Fitting a nanobody to the helices and loops of a SnoaL-like protein

This site posed a problem of mixed chemistry. Greasy side chains lay among charged ones, beside exposed backbone, so a binder had to cover hydrocarbon without stranding polar groups. The target was a SnoaL-like domain-containing protein from Micromonosporaceae, and the binder was a nanobody. All structures and binding changes described here were computed from predicted interfaces, not measured.

Target sequence: MTVVSPHPNAELLRLLYTDFSQIHRYAAPDVRLHPADRTPGTVPLVGVAAFLSREKALVDATRGTLFMDVESVYANDFYGTVIGTLRATVDGEIAMPFCGLWRFADGRIVEHWQNAYDAPALVRALNGEW

Starting nanobody: QVQLVESGGGLVQAGGSLRLSCAASGRTSSTNVMGWFRQAPGKEREFVAAIWLGFGSTYYADSVKGRFTISRDNAKNTVYLQMNSLKPEDTAVYYCAALKGIYGIRREEAYDYWGQGTQVTVSS

The predicted pose of the binder on its target:
């Protein structure tokens, strides 16, 4: 049996979920980011600073309890996915599947889509309706 | 490769104040959040407070809200915990911790680097 080494992009994605500062090294300056609470017509966020500010807003909405429990990471030269459970503890426990899709071009992260199983629950959380 | 050194612990009477400091050195540029945890004898280590180093936003355990204030001095790579109106139940070893990620701010398991701890004893 041959153990297949993880793709370098899969290794990078695992690192991002534990050390987000690496995003500054590996993302294109105009990286496009599609937040989990998007609806038809939502314009993607552009740039790492906008993404970080949005993630901080979700962390704040969960009063700092937000936790991305990564289970699996797969990638090739062009795309990668991070699969796991999104968890928070505010006025009760929230746990739902999430899937992050990542696109790579020219050795850089160029696009990311956040997906959560119960996006309406995230919208309620962002609006303070726990 | 971040080293954290706490200082400022000691013995204080109930109602008193102490200010803890945590000096960070090494590759500190990758750290997004710094926080304080504490562990009383025979108890699990628990979250106290945390601060985003870039944004300045803060989080507090319910048991310390209104009494404790976390702050930072990024020029000195130092985080402070001002502890006012201290109670005997605040007696614990206080640990400084640094987080490279952005999630799990209240979970000790998420933090990458830890200080050695400093003892705070509040007498009645």
């Amino acid at each position: 049996m041959t153990v297949v080494s993880p793709h370098p992009n899969a290794e990078l994605l695992r690192l991002l979920y534990t050390d987000f500062s690496q995003i500054h090294r590996y993302a294109a300056p105009d990286v496009r980011l599609h937040p989990a609470d998007r609806t038809p017509g939502t314009v993607p966020l552009v740039g790492v600073a906008a993404f970080l500010s949005r993630e901080k807003a979700l962390v704040d909405a969960t009063r700092g309890t937000l936790f991305m429990d990564v289970e699996s990471v797969y990638a090739n030269d062009f795309y990668g996915t991070v699969i796991g459970t999104l968890r928070a503890t505010v006025d009760g426990e929230i746990a739902m599947p999430f899937c992050g899709l990542w696109r790579f071009a020219d050795g850089r992260i160029v696009e990311h889509w956040q997906n959560a199983y119960d996006a309406p629950a995230l919208v309620r959380a962002l609006n303070g309706e726990w | 490769q971040v080293q954290l050194v706490e200082s400022g612990g000691g013995l204080v009477q109930a109602g008193g104040s102490l200010r803890l400091s945590c000096a960070a050195s090494g590759r500190t540029s990758s750290t997004n959040v710094m926080g304080w945890f504490r562990q009383a004898p025979g108890k699990e280590r628990e979250f106290v407070a945390a601060i985003w180093l870039g944004f300045g936003s803060t989080y507090y355990a319910d048991s310390v809200k209104g009494r404790f204030t976390i702050s930072r001095d990024n020029a000195k790579n130092t985080v402070y915990l001002q502890m006012n109106s201290l109670k005997p139940e605040d007696t614990a070893v206080y640990y400084c911790a640094a987080l490279k990620g952005i999630y799990g701010i209240r979970r000790e398991e998420a933090y990458d680097y830890w200080g050695q701890g400093t003892q705070v004893t509040v007498s009645s």

Numbering runs sequentially along each chain, without an antibody scheme, and residues belong to the nanobody unless marked as the target's. Each candidate was built on the template, the best design so far, and compared with it.

The first candidate changed Phe55 to Asp in CDR2 and Gly104 to Ala in CDR3, which was expected to weaken the complex greatly. No reliable pose emerged. Phe55 had rested against target Leu52 and Lys56, and Gly104 had formed a backbone hydrogen bond with target Leu66. Aspartate may have suited the greasy contact poorly, or alanine's methyl may have crowded the backbone pairing.

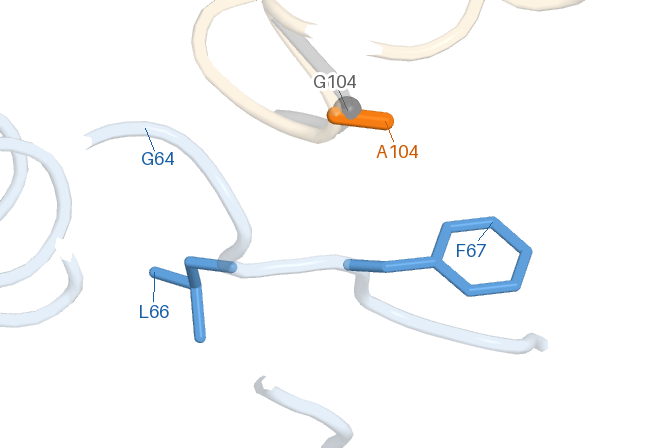
Gly104 to Ala near target Gly64, Leu66 and Phe67, with the old side chain gray, the new orange and the target blue. Dashes in these pictures mark polar contacts in a single prediction; the text counts only contacts that most of the models share.

With Lys100 to Ser and Tyr103 to Ser, both in CDR3, the candidate looked like a much worse binder than the template. It could not be placed with confidence. Lys100 had formed a salt bridge with target Asp19, while Tyr103 had hydrogen-bonded to target Glu55 and covered target Val59, Leu66 and Met68. Serine was probably too short for either role.

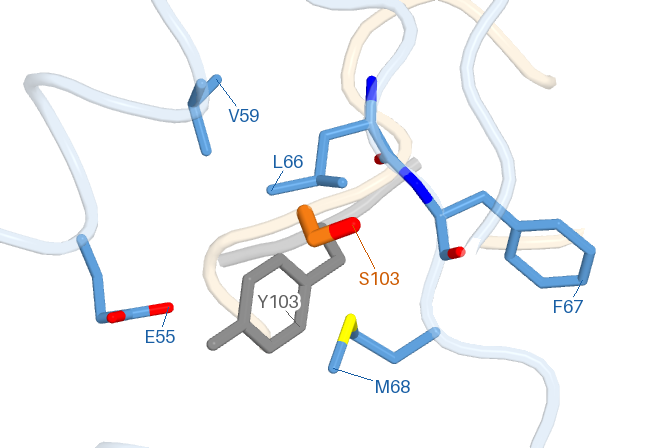
Tyr103 to Ser, overlaid on the template's pose, near target Glu55, Val59, Leu66 and Met68.

Owing to Tyr59 to Gly in CDR2 and Arg107 to Gln in CDR3, the modelled complex weakened sharply, leaving its arrangement uncertain. Tyr59 had hydrogen-bonded to target Asp60 and lain along target Arg63 and Gly64, and Arg107 had leaned on target Phe67. Losing either flat group could have cost useful surface.

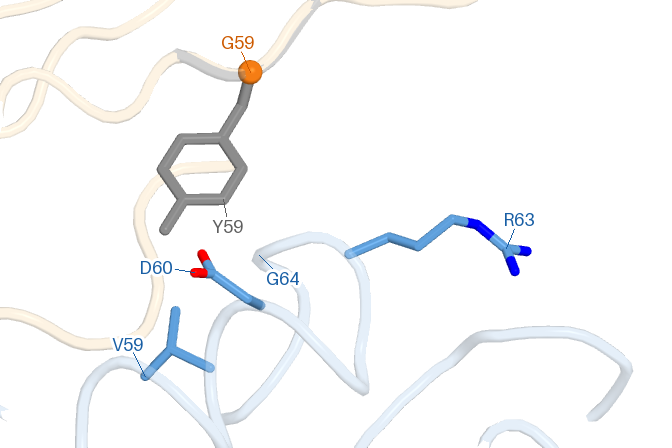
Tyr59 to Gly, overlaid on the template's pose, near target Asp60, Arg63 and Gly64.

Phe55 to Ile with Arg107 to Tyr was expected to loosen the complex severely, and gave no trustworthy pose. Branched isoleucine may not have matched the ring's fit against target Leu52 and Lys56, nor tyrosine the arginine's fit against target Phe67.

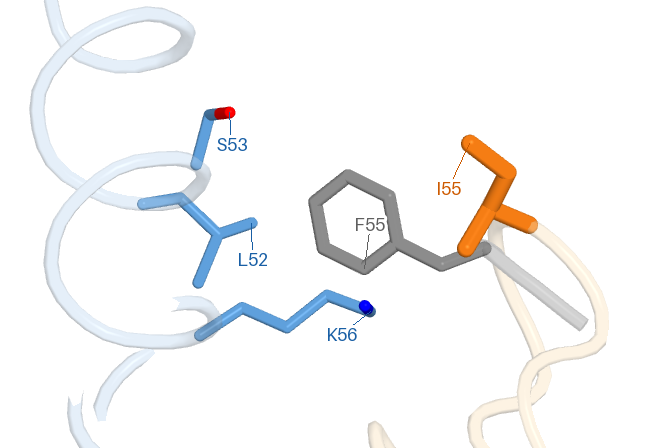
Phe55 to Ile, overlaid on the template's pose, near target Leu52 and Lys56.

The candidate pairing Phe55 to Ile with Tyr103 to Ser looked far inferior to the template in predicted binding. Its placement was unresolved. It removed aromatic rings from both CDR2 and CDR3, plausibly uncovering target Leu52, Val59, Leu66 and Met68.

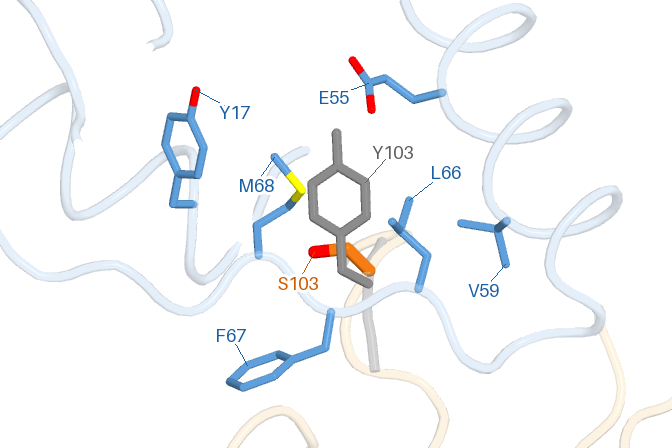
Tyr103 to Ser near target Glu55, Val59, Leu66 and Met68.

Through Ser30 to Thr in CDR1 and Phe55 to Tyr, the computed complex weakened. Thr30 settled against target Ser21, which serine had only grazed. Tyr55 kept target Lys56 but lost target Leu52, perhaps because its hydroxyl was unwelcome near hydrocarbon.

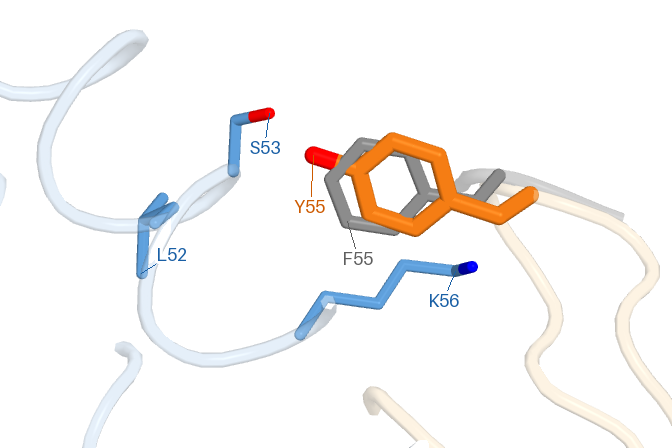
Phe55 to Tyr near target Leu52, Ser53 and Lys56.

Tyr59 to Phe, together with Arg106 to Gln in CDR3, was expected to strengthen the complex. Phe59 gave up the hydrogen bond to target Asp60 but kept the ring's contacts and added target Val59, while Trp52 took over as a hydrogen-bond partner for that aspartate. Gln106 preserved the bond to the backbone of target Arg63 and gained a backbone pairing with target Gly64. Removing a positive charge near the target's arginine may also have helped. Both edits entered the template.

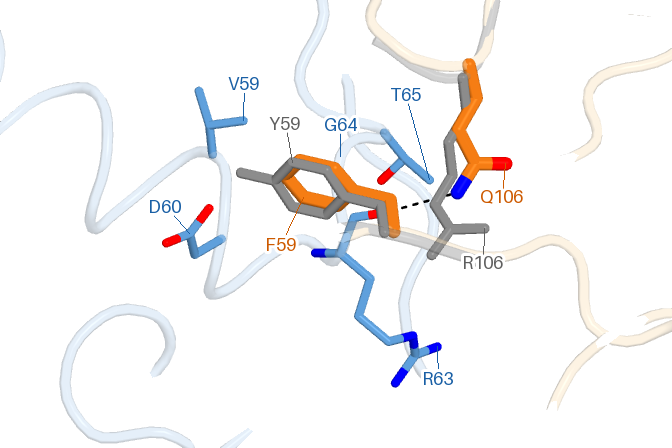
Tyr59 to Phe and Arg106 to Gln near target Val59, Asp60, Arg63 and Gly64.

The candidate with Tyr103 to Ser and Arg107 to Leu looked like a far poorer binder than this new template, and had no dependable pose. Serine presumably left the hydrophobic patch around target Leu66 bare, and leucine lacked arginine's reach toward target Phe67.

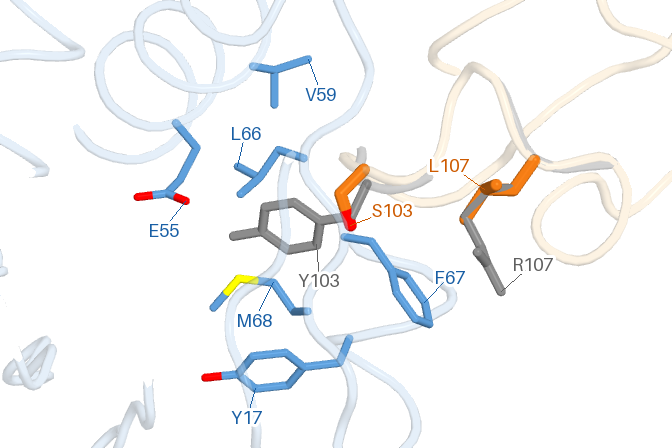
Tyr103 to Ser and Arg107 to Leu, overlaid on the template's pose, near target Leu66, Phe67 and Met68.

Owing to Ser30 to Ala and Lys100 to Gly, predicted binding fell steeply. Position 30 remained marginal, but Gly100 lost the salt bridge to target Asp19 and the backbone bond to target Phe20. Phe55 also slipped off target Leu52, and Phe59 off target Asp60, suggesting that the disturbance spread to CDR2.

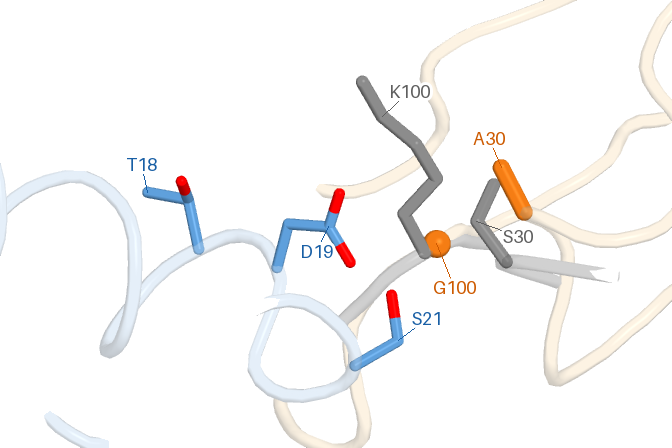
Lys100 to Gly and Ser30 to Ala near target Thr18, Asp19 and Ser21.

Ser57 to Arg in CDR2 with Lys100 to Ile was expected to destabilize the complex greatly. No convincing pose was found. Ser57 had hydrogen-bonded to target Lys56 and Asp60, so arginine may have brought bulk and like charge too near that lysine. Isoleucine could not form a salt bridge with target Asp19.

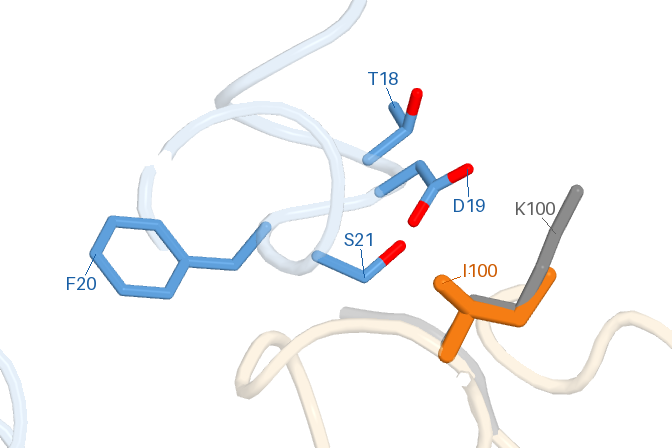
Lys100 to Ile, overlaid on the template's pose, near target Asp19 and Phe20.

The candidate with Phe55 to Trp and, in CDR3, Ile102 to Thr looked like a better binder than the template. Trp55 kept target Lys56 and exchanged target Leu52 for target Phe20. Where isoleucine had simply nestled against target Phe20 and Glu55, Thr102 hydrogen-bonded to the backbone of target Thr18 and Phe20, a role suited to a small hydroxyl side chain. Trp52 also reached target Phe20, and Tyr103 reached target Tyr17. Lys100 lost its salt bridge and backbone bond, but Asn32 in CDR1 now hydrogen-bonded to target Asp19, apparently compensating. Both edits were carried forward, their separate shares unknown.

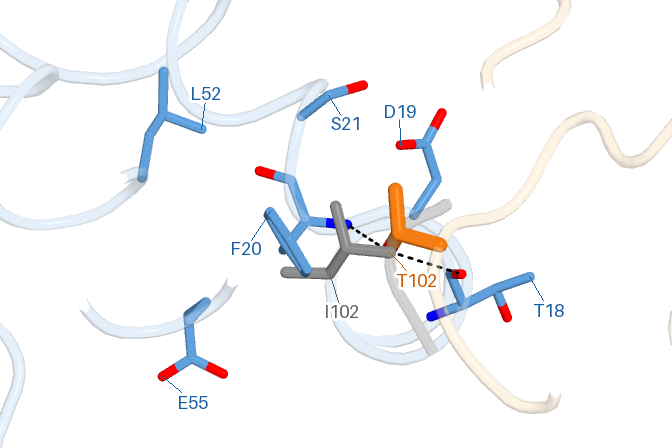
Ile102 to Thr near target Thr18, Asp19, Phe20 and Glu55.

As a result of Ser57 to Tyr and Gln106 to Ala, the modelled complex became much weaker. Tyr57 touched target Lys56 without serine's hydrogen bond. Ala106 kept the backbone pairing with target Gly64 but lost the bond to target Arg63 and the contact with target Thr65. Tyr103 also drew away from target Thr18 and Val59. New contacts elsewhere seemingly could not repay these losses.

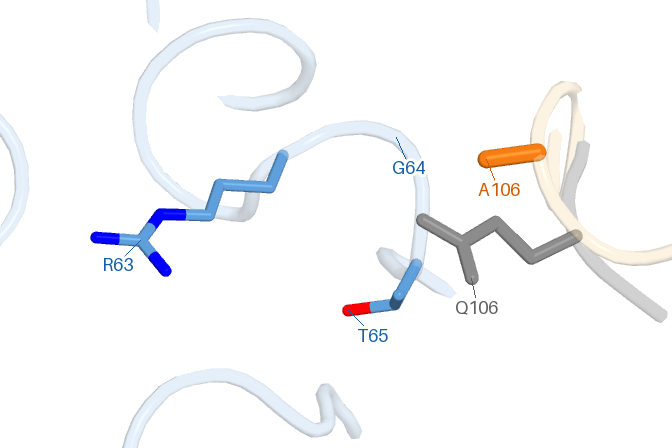
Gln106 to Ala near target Arg63, Gly64 and Thr65.

Tyr103 to Glu with Arg107 to Lys was expected to weaken binding drastically, and left the pose in doubt. Glutamate would have put a negative charge beside target Glu55, among the hydrophobic residues that tyrosine had covered. Lysine kept the charge but lacked arginine's flat end for target Phe67.

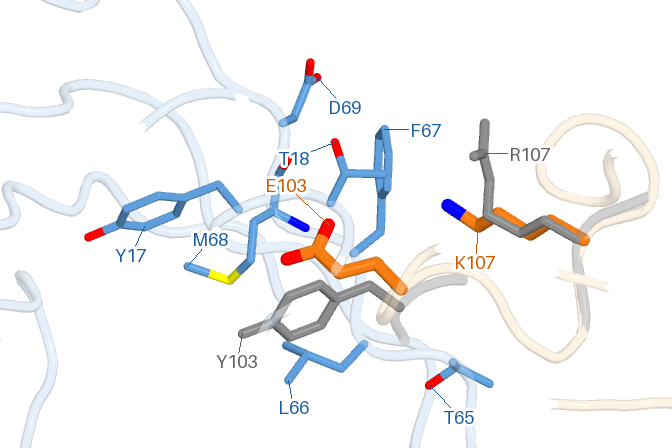
Tyr103 to Glu and Arg107 to Lys, overlaid on the template's pose, near target Tyr17, Leu66, Phe67 and Met68.

The candidate with Trp52 to Lys in CDR2 and Lys100 to Tyr looked like a much weaker binder than the template, with no credible pose. Lys100 by then only brushed target Asp19, whereas Trp52 had covered target Phe20 and Val59 and hydrogen-bonded to target Asp60. Losing the indole seemed the likelier cause, though this was not isolated.

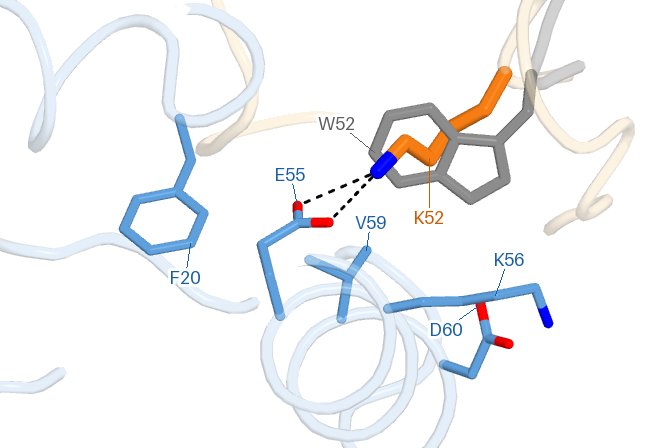
Trp52 to Lys near target Phe20, Val59 and Asp60.

Owing to Phe59 to Arg and Thr102 to Val, the predicted complex weakened greatly and had no well-defined arrangement. Arginine would have replaced a ring with a like charge beside target Arg63. Valine matched threonine's shape but had no hydroxyl for the backbone of target Thr18 and Phe20.

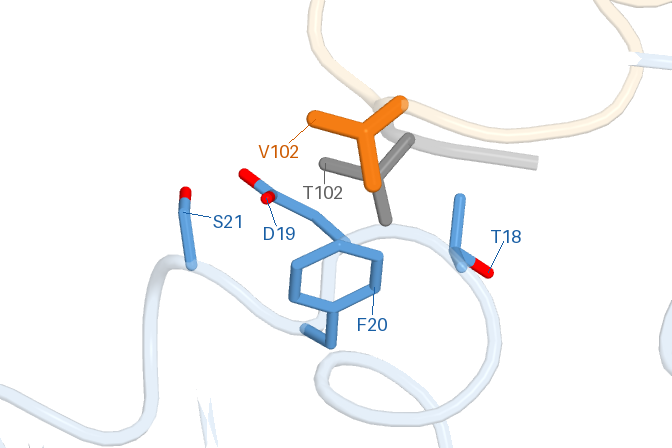
Thr102 to Val, overlaid on the template's pose, near target Thr18, Asp19 and Phe20.

The best design overall combined Phe55 to Trp, Tyr59 to Phe, Ile102 to Thr and Arg106 to Gln. Its interface was modelled with confidence, and its predicted binding was far better than that of the starting nanobody.

Final nanobody: QVQLVESGGGLVQAGGSLRLSCAASGRTSSTNVMGWFRQAPGKEREFVAAIWLGWGSTFYADSVKGRFTISRDNAKNTVYLQMNSLKPEDTAVYYCAALKGTYGIQREEAYDYWGQGTQVTVSS

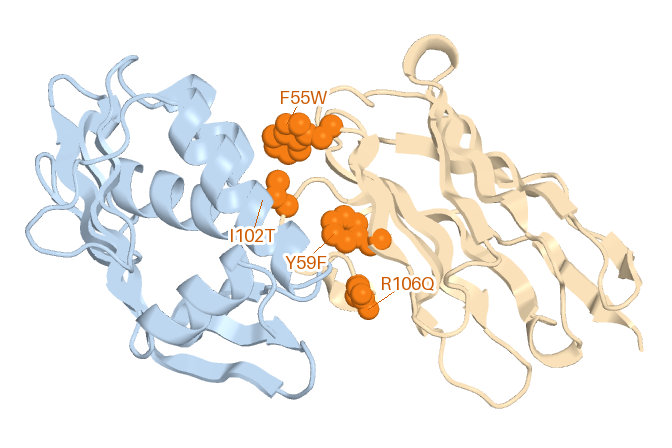
The whole final complex, with the target pale blue, the binder pale orange and the changed side chains as orange spheres.

Because edits came in pairs, the preferences at single positions remain inferences. The predictions favored aromatic cover from CDR2: Trp52 and Trp55 around target Phe20, and Phe59 along target Asp60, Arg63 and Gly64. In CDR3 they favored Tyr103, with its ring over target Val59, Leu66 and Met68 and its hydroxyl at target Glu55, and Arg107 against target Phe67.

Around these, they favored neutral hydrogen-bond partners: Asn32 for target Asp19, Ser57 for target Lys56, and Thr102 and Gln106 for exposed target backbone, with Gly104 pairing with target Leu66. They disfavored candidates that shrank the rings or swapped them for charges, enlarged position 57, or removed the polar groups at positions 102 and 106.